The target, a bacterial nuclear transport factor 2 family protein, has this sequence: MSLTTERALRAYATMMNTLDASSLEPLLADDFHYASQWVLAEIESKSAYLEYTLPKLDAIRQSGAAAWAEMGWLDREFPGPCVVIAQGDKDNLLAVVLAKVEDGKIKRLDLCGAPSPHSARRTGEYPGRNDHQRSAGRRP

The starting design is a 77-residue minibinder: MDVDYIIVKPLDVKDGERRLKVEFFDKNDELLKEIIVLVKKVDGKVQIRPEDEKDAKDPDIRKQVKQLTEDANILLN

Co-folded model of the target and the binder:
Amino acid sequence: MSLTTERALRAYATMMNTLDASSLEPLLADDFHYASQWVLAEIESKSAYLEYTLPKLDAIRQSGAAAWAEMGWLDREFPGPCVVIAQGDKDNLLAVVLAKVEDGKIKRLDLCGAPSPHSARRTGEYPGRNDHQRSAGRRP
Amino acid sequence: MDVDYIIVKPLDVKDGERRLKVEFFDKNDELLKEIIVLVKKVDGKVQIRPEDEKDAKDPDIRKQVKQLTEDANILLN
């Protein structure tokens, strides 16, 4: 079973919702590339990404800030699955995450302000959260 | 300002800083304000400031940029 973009994004969402990188780490290519439209520097390897990301997850955990990573879908410029990122209130949407998979590994993740998180179809699914996070037909 | 959401459009890089266009919208999808911010990352910290001095001195804009900086350091990095 090869890795799909949706499963890659689900692993990312799980990491953000649980603040635990174990869901994502084994899926990253060694030459994994991470870019954020918000910052200049891009990260160009799995090890560099984990070096920076793990302390950020710890900081979120220590601060008590609510991070919400929701599975979503884009219909326009980049049709397909995405992750919608919110902080605090689930409706305080800040960004979308796109993934590229190659050879069964995640080759890149892009944190985007364009496309806008407000243009995504939101599923209500927050991978890695408890039962009350599941949205299977419960709310539109 | 009664900001409901923002749209961020990446622009060019100038003098080692990322320029972003930030559009602030109300709940009726009406544009309230549009600014350009300069973003850099130093030792793992994201720093954001308005490019225009008038925006940098505006209390409403300063509040929004402070929140944006906090969000960027937590989730948008």
């Amino acid at each position: 079973m090869s890795l799909t973009t949706e499963r890659a994004l689900r692993a990312y969402a799980t990491m953000m919702n649980t603040l635990d990188a174990s869901s994502l780490e084994p899926l990253l290519a060694d030459d994994f590339h991470y870019a954020s439209q918000w910052v200049l520097a891009e990260i160009e390897s799995k090890s560099a990404y984990l070096e920076y990301t793990l302390p950020k997850l710890d900081a979120i955990r220590q601060s008590g800030a609510a991070a919400w990573a929701e599975m979503g879908w884009l219909d326009r410029e980049f049709p397909g699955p995405c992750v919608v990122i919110a902080q605090g209130d689930k409706d305080n949407l800040l960004a979308v995450v796109l993934a590229k998979v190659e050879d069964g590994k995640i080759k890149r993740l892009d944190l985007c302000g364009a496309p806008s998180p407000h243009s995504a179809r939101r599923t209500g699914e927050y991978p890695g959260r408890n039962d009350h996070q599941r949205s299977a037909g419960r709310r539109p | 300002m009664d900001v409901d959401y923002i749209i961020v459009k990446p622009l060019d890089v100038k003098d080692g800083e990322r320029r972003l266009k930030v559009e602030f919208f109300d709940k009726n999808d009406e544009l309230l304000k549009e600014i350009i911010v300069l973003v850099k990352k130093v030792d793992g910290k994201v720093q954001i400031r308005p490019e225009d001095e008038k925006d940098a001195k505006d209390p409403d804009i300063r509040k929004q940029v402070k929140q944006l900086t906090e969000d960027a350091n937590i989730l948008l990095n």

At the site, the target's Trp38 meets the binder's Val8, Leu20, Leu68 and Leu76. The binder's first strand runs past the target's Gln37, Leu40, Ser116 and His118, while its second helix rests against the target's Ile60, Ala67, Gln87 and Leu94. All mutations are in the binder, and each mutant is compared with its parent, the best design so far. Structures and outcomes alike are computed predictions about the interface, not measurements.

Does Leu20 to Ile with Asn73 to Glu make a better, worse or equivalent binder? An equivalent one is predicted, so the parent stays. On the second strand, either hydrophobic isomer at position 20 lies against the target's Trp38. Position 73, on the second helix, makes no lasting target contact in either form.

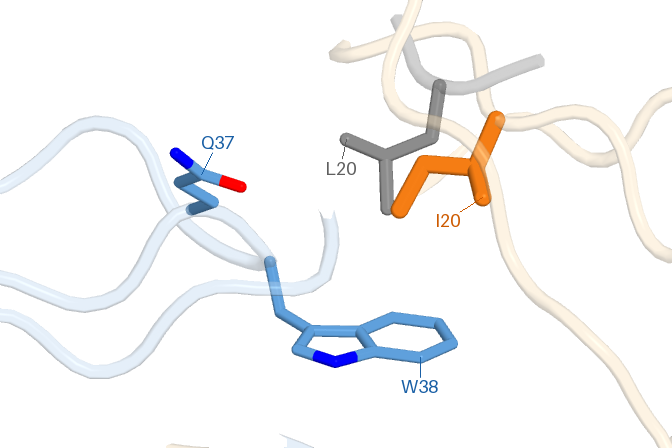
Leu20 to Ile beside the target's Gln37 and Trp38, with the old side chain gray, the new one orange and target residues blue. In every panel, a dashed line is a polar contact in that particular model; the text follows the consensus of the predictions, so the two can differ.

Were the binder to carry Asp71 to Glu, how would it fare? Likely far better, and this mutant becomes the parent. On the second helix, aspartate hydrogen-bonds to the target's Gln87 and touches Leu94. Glutamate lies against both and hydrogen-bonds to the target's Asn92, suggesting that its extra reach helps. The binder also gains a backbone hydrogen bond from Ile6 to target His118, and contact between Ile74 and target Gln87.

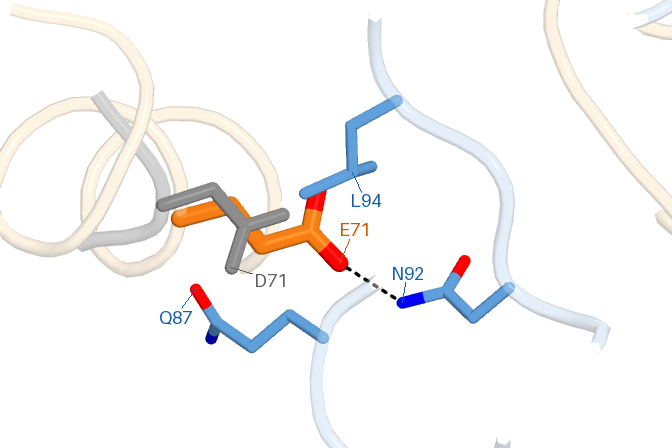
Asp71 to Glu, with the target's Gln87, Asn92 and Leu94.

How does Pro10 to Tyr change binding? It is predicted to erode it sharply. This first-strand proline touches the target's Gln37 and Ala114, whereas tyrosine touches Gln37, Trp38 and Gly113 and hydrogen-bonds to Trp38. However, the binder's Tyr5 and Ile6 lose target His118, and Leu75 loses its backbone hydrogen bond to target Lys56. The bulky ring may displace the strand.

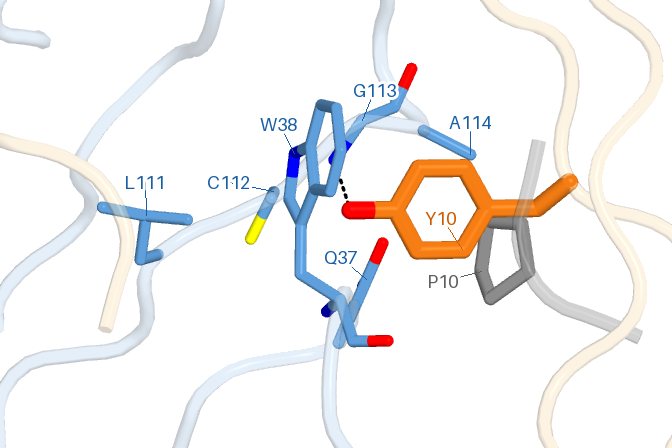
Pro10 to Tyr, with the target's Gln37, Trp38, Gly113 and Ala114.

Is a mutant with Lys9 to Arg and Glu71 to Asp worth making for tighter binding? No, it is predicted to bind far worse. Neither side chain at first-strand position 9 steadily engages the target. Asp71 trades the hydrogen bond with target Asn92 for one with Gln87, and the binder's Leu68 leaves target Trp38. The shorter acid is the likelier cause.

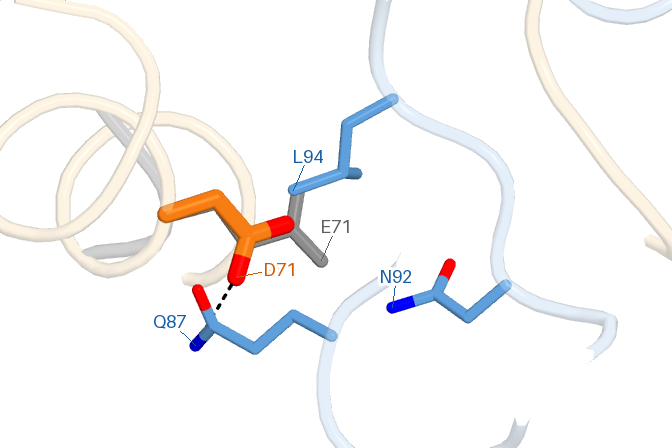
Glu71 to Asp, with the target's Gln87, Asn92 and Leu94.

Is Ile6 to Lys with Glu71 to Asp expected to increase affinity? No, a large decrease is expected. The parent's Ile6 backbone bonds to target His118, and its Glu71 to target Asn92. The mutant cannot be placed reliably, so its contacts and the lysine's share of the loss are unknown.

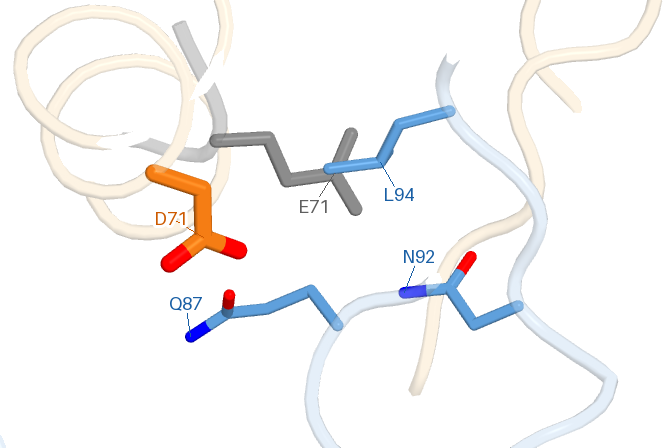
Glu71 to Asp beside the target's Gln87, Asn92 and Leu94.

Is the binder better, worse or equivalent with Arg18 to Met and Ile74 to Asp? Far worse, by prediction. Arg18, on the second strand, touches target Leu40, while Ile74, on the second helix, meets target Ile60, Ala65 and Gln87. No dependable arrangement emerges for the mutant. A charge in that largely nonpolar patch could be costly, but neither mutation is tested alone.

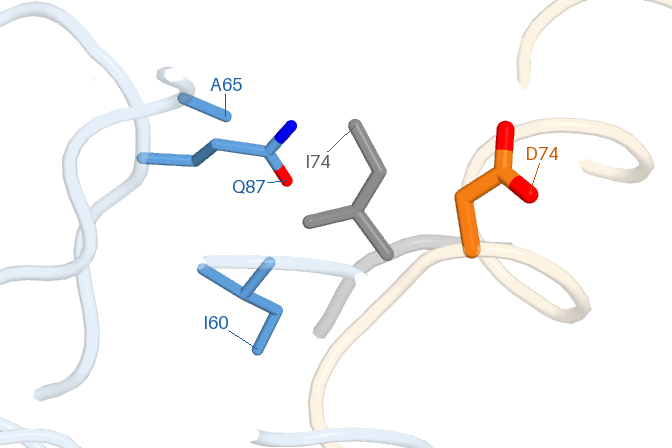
Ile74 to Asp, with the target's Ile60, Ala65 and Gln87.

How would the binder fare with Lys9 to Ile and Ile74 to Leu? Likely better, and both are carried forward. Position 9 still has no steady partner, and Leu74 keeps only target Ile60. The binder's Gln67 gains target Pro140, and the backbone hydrogen bond to target Lys56 passes from Leu75 to Asn77. The helix may settle differently, though neither mutation can claim the credit.

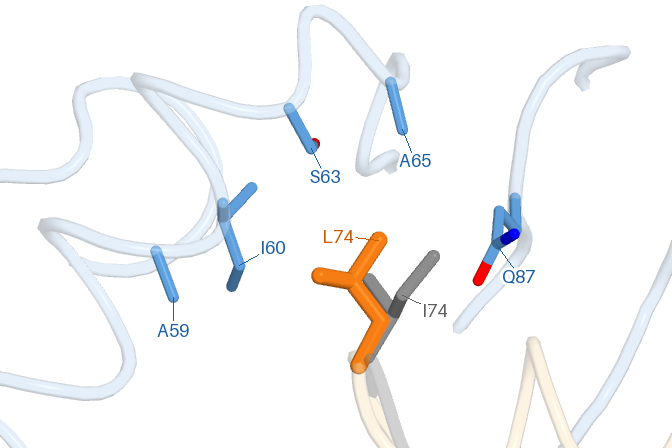
Ile74 to Leu, with the target's Ala59, Ile60, Ser63, Ala65 and Gln87.

What do Val46 to Asp and Asn77 to Tyr do to binding? They weaken it greatly in the model. Val46, on the fourth strand, only grazes target Val39, but the terminal Asn77 hydrogen-bonds to target Tyr34, Tyr52 and Lys56 through its backbone, and to the latter two through its side chain. Tyrosine may not fit this network, although the mutant's placement is uncertain and Asp46 could contribute.

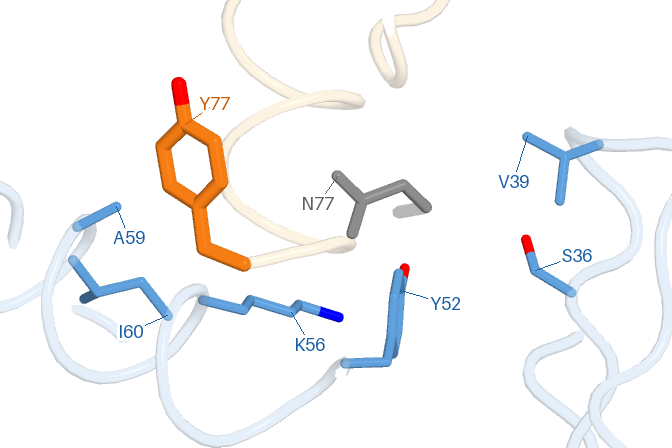
Asn77 to Tyr, laid onto the parent's pose, near the target's Ser36, Tyr52, Lys56 and Ile60.

Would Glu71 to Phe with Leu74 to Phe be worth synthesizing? No, much weaker binding is predicted. Phe71 still touches target Gln87 and Leu94 but cannot keep glutamate's hydrogen bond to target Asn92 or its salt bridge with Arg139. Phe74 adds contacts with target Lys56, Ser63 and Ala65, yet the binder's Asp4 loses target Arg138 and Arg139. Added packing apparently fails to repay the polar losses.

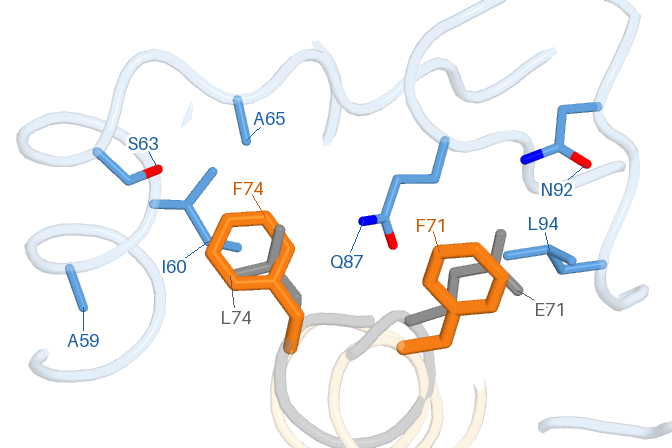
Glu71 to Phe and Leu74 to Phe, with target residues including Ile60, Gln87, Asn92 and Leu94.

Should Ile6 to Ala raise affinity? No, a steep fall is expected. On the first strand, Ile6 rests against target Arg139 and bonds through its backbone to target His118, whereas alanine merely brushes His118. The binder's Asp4 also loses its hold, so the larger side chain may brace this end of the strand.

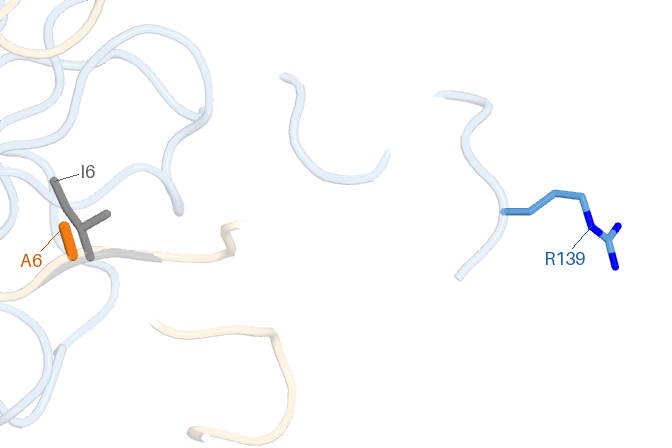
Ile6 to Ala, with the target's Arg139.

Does Asp12 to Gly give a better, worse or equivalent binder? A better one is predicted, and it becomes the parent. Neither residue at this first-strand position steadily touches the target. The binder's Arg18 gains target Leu40 and Leu75 regains target Lys56, while links to target His118, Ala114 and Asn92 are lost from Ile6, Pro10 and Glu71. Glycine may let the strand adjust, but the contacts offer no clear explanation.

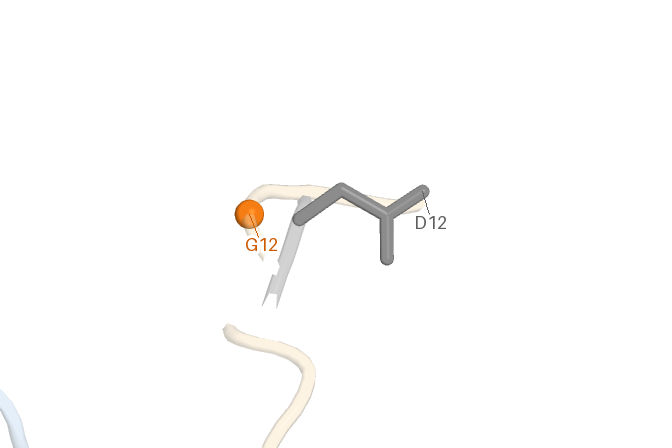
Asp12 to Gly, with no target residue close enough to draw.

Were the binder to carry Arg18 to Tyr and Leu75 to His, how would it compare? Likely far worse, with no trustworthy bound structure. The parent's Arg18 hydrogen-bonds to the backbone of target Gln37 and Val39, and its helical Leu75 nestles among target Ile60, Ala67, Gln87 and Leu94. Losing arginine's donors or burying a polar histidine could each be responsible.

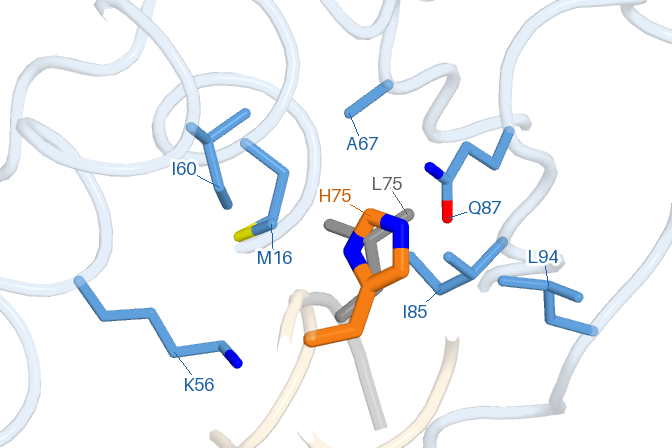
Leu75 to His, with target residues including Ile60, Ala67, Gln87 and Leu94.

How does Gln64 to Phe affect binding? It erodes predicted binding severely. This second-helix glutamine lies along target Arg139 and hydrogen-bonds to it, while phenylalanine finds no stable contact. The arginine seems to favor a partner that accepts a hydrogen bond.

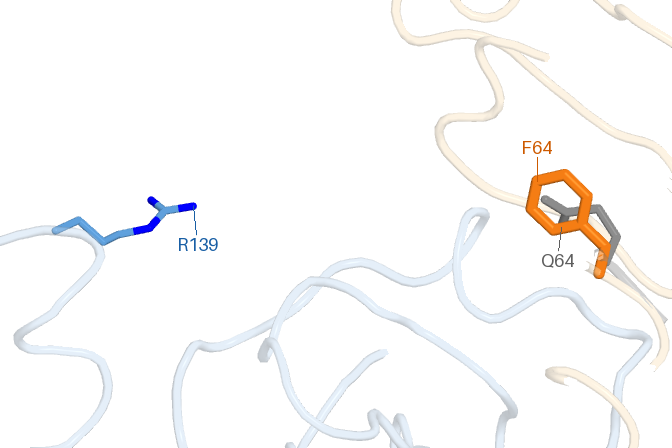
Gln64 to Phe, with the target's Arg139.

Is Gln67 to Lys with Glu71 to Asp worth making? No, it is expected to bind far worse. On the second helix, Gln67 touches target Arg139 and Pro140, but lysine only skims target Asn92 and Leu94, perhaps repelled by the arginine. Asp71 keeps target Leu94, and the binder's Arg18 loses its bond to target Gln37. The lysine's own effect is not isolated.

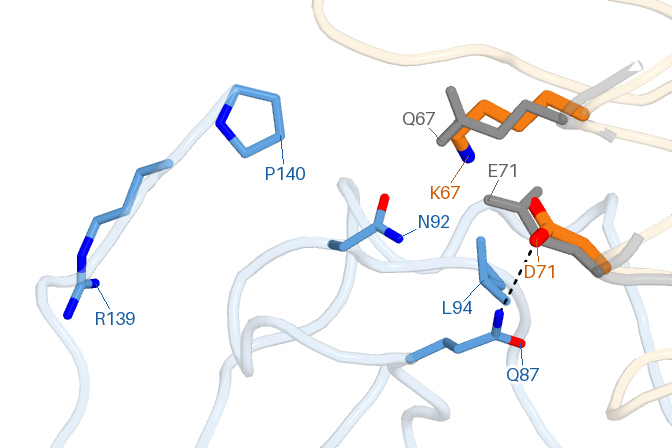
Gln67 to Lys and Glu71 to Asp, with the target's Gln87, Asn92, Leu94, Arg139 and Pro140.

Is Glu71 to Asp alone expected to increase affinity? No, a large decrease is expected. Both acids touch target Leu94, so the contacts do not explain the gap. Since this parent already lacks the bond to target Asn92, that bond is unlikely to be glutamate's whole advantage.

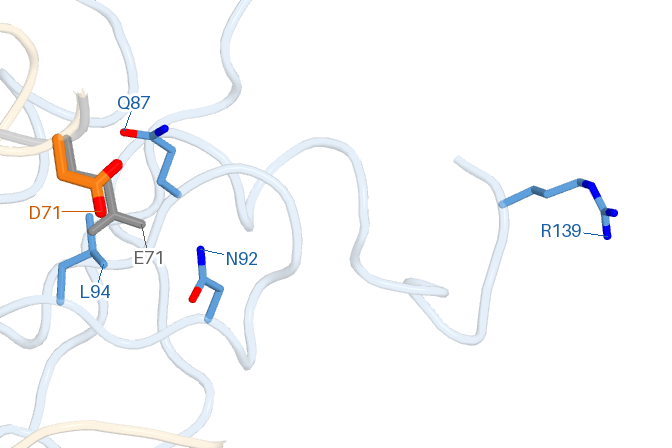
Glu71 to Asp, with the target's Gln87, Asn92, Leu94 and Arg139.

Does Asp4 to Asn leave the binder better, worse or equivalent? About equivalent in the prediction, so the parent stays. First-strand Asp4 forms a salt bridge with target Arg138 and a backbone hydrogen bond with Arg139, while asparagine holds neither. These contacts appear dispensable.

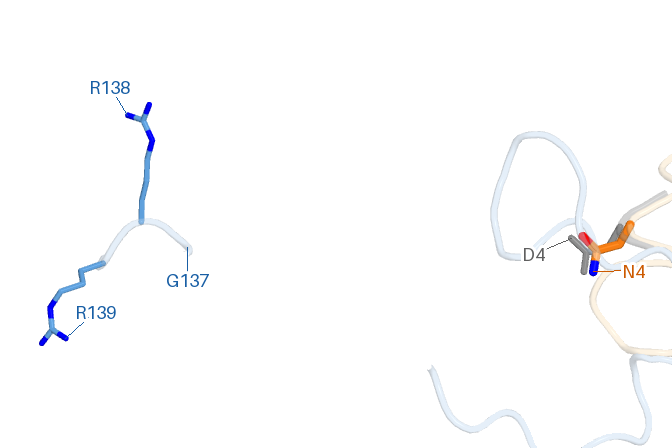
Asp4 to Asn, with the target's Gly137, Arg138 and Arg139.

The best design carries Lys9 to Ile, Asp12 to Gly, Asp71 to Glu and Ile74 to Leu, and is predicted to bind far better than the start: MDVDYIIVIPLGVKDGERRLKVEFFDKNDELLKEIIVLVKKVDGKVQIRPEDEKDAKDPDIRKQVKQLTEEANLLLN

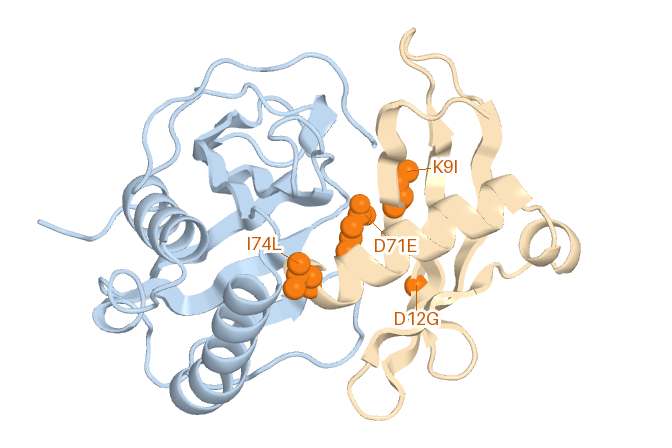
The final complex, with the target pale blue, the binder pale orange and side chains that differ from the start as orange spheres.

The predictions favor a binder with a hydrophobic center: Val8, Leu20 and Leu76 around the target's Trp38, and Leu74 and Leu75 against its Ile60. Around this, they favor glutamate at binder position 71, Ile6 and Gln64 against target Arg139, and a compact Pro10 beside target Gln37. Gly12 is favored without steady target contact, and Ile9 with Leu74 only as a pair. The binder's Arg18 and Asn77 supply hydrogen bonds that seem worth keeping, while Ile20 and Asn4 appear tolerated.

The predictions argue against shortening binder residues 6 or 71, and against tyrosine at 10 or phenylalanine at 64. Less certainly, since each came with another mutation, they also disfavor aspartate at 74, histidine at 75 and aromatic rings at 71, 74 or 77.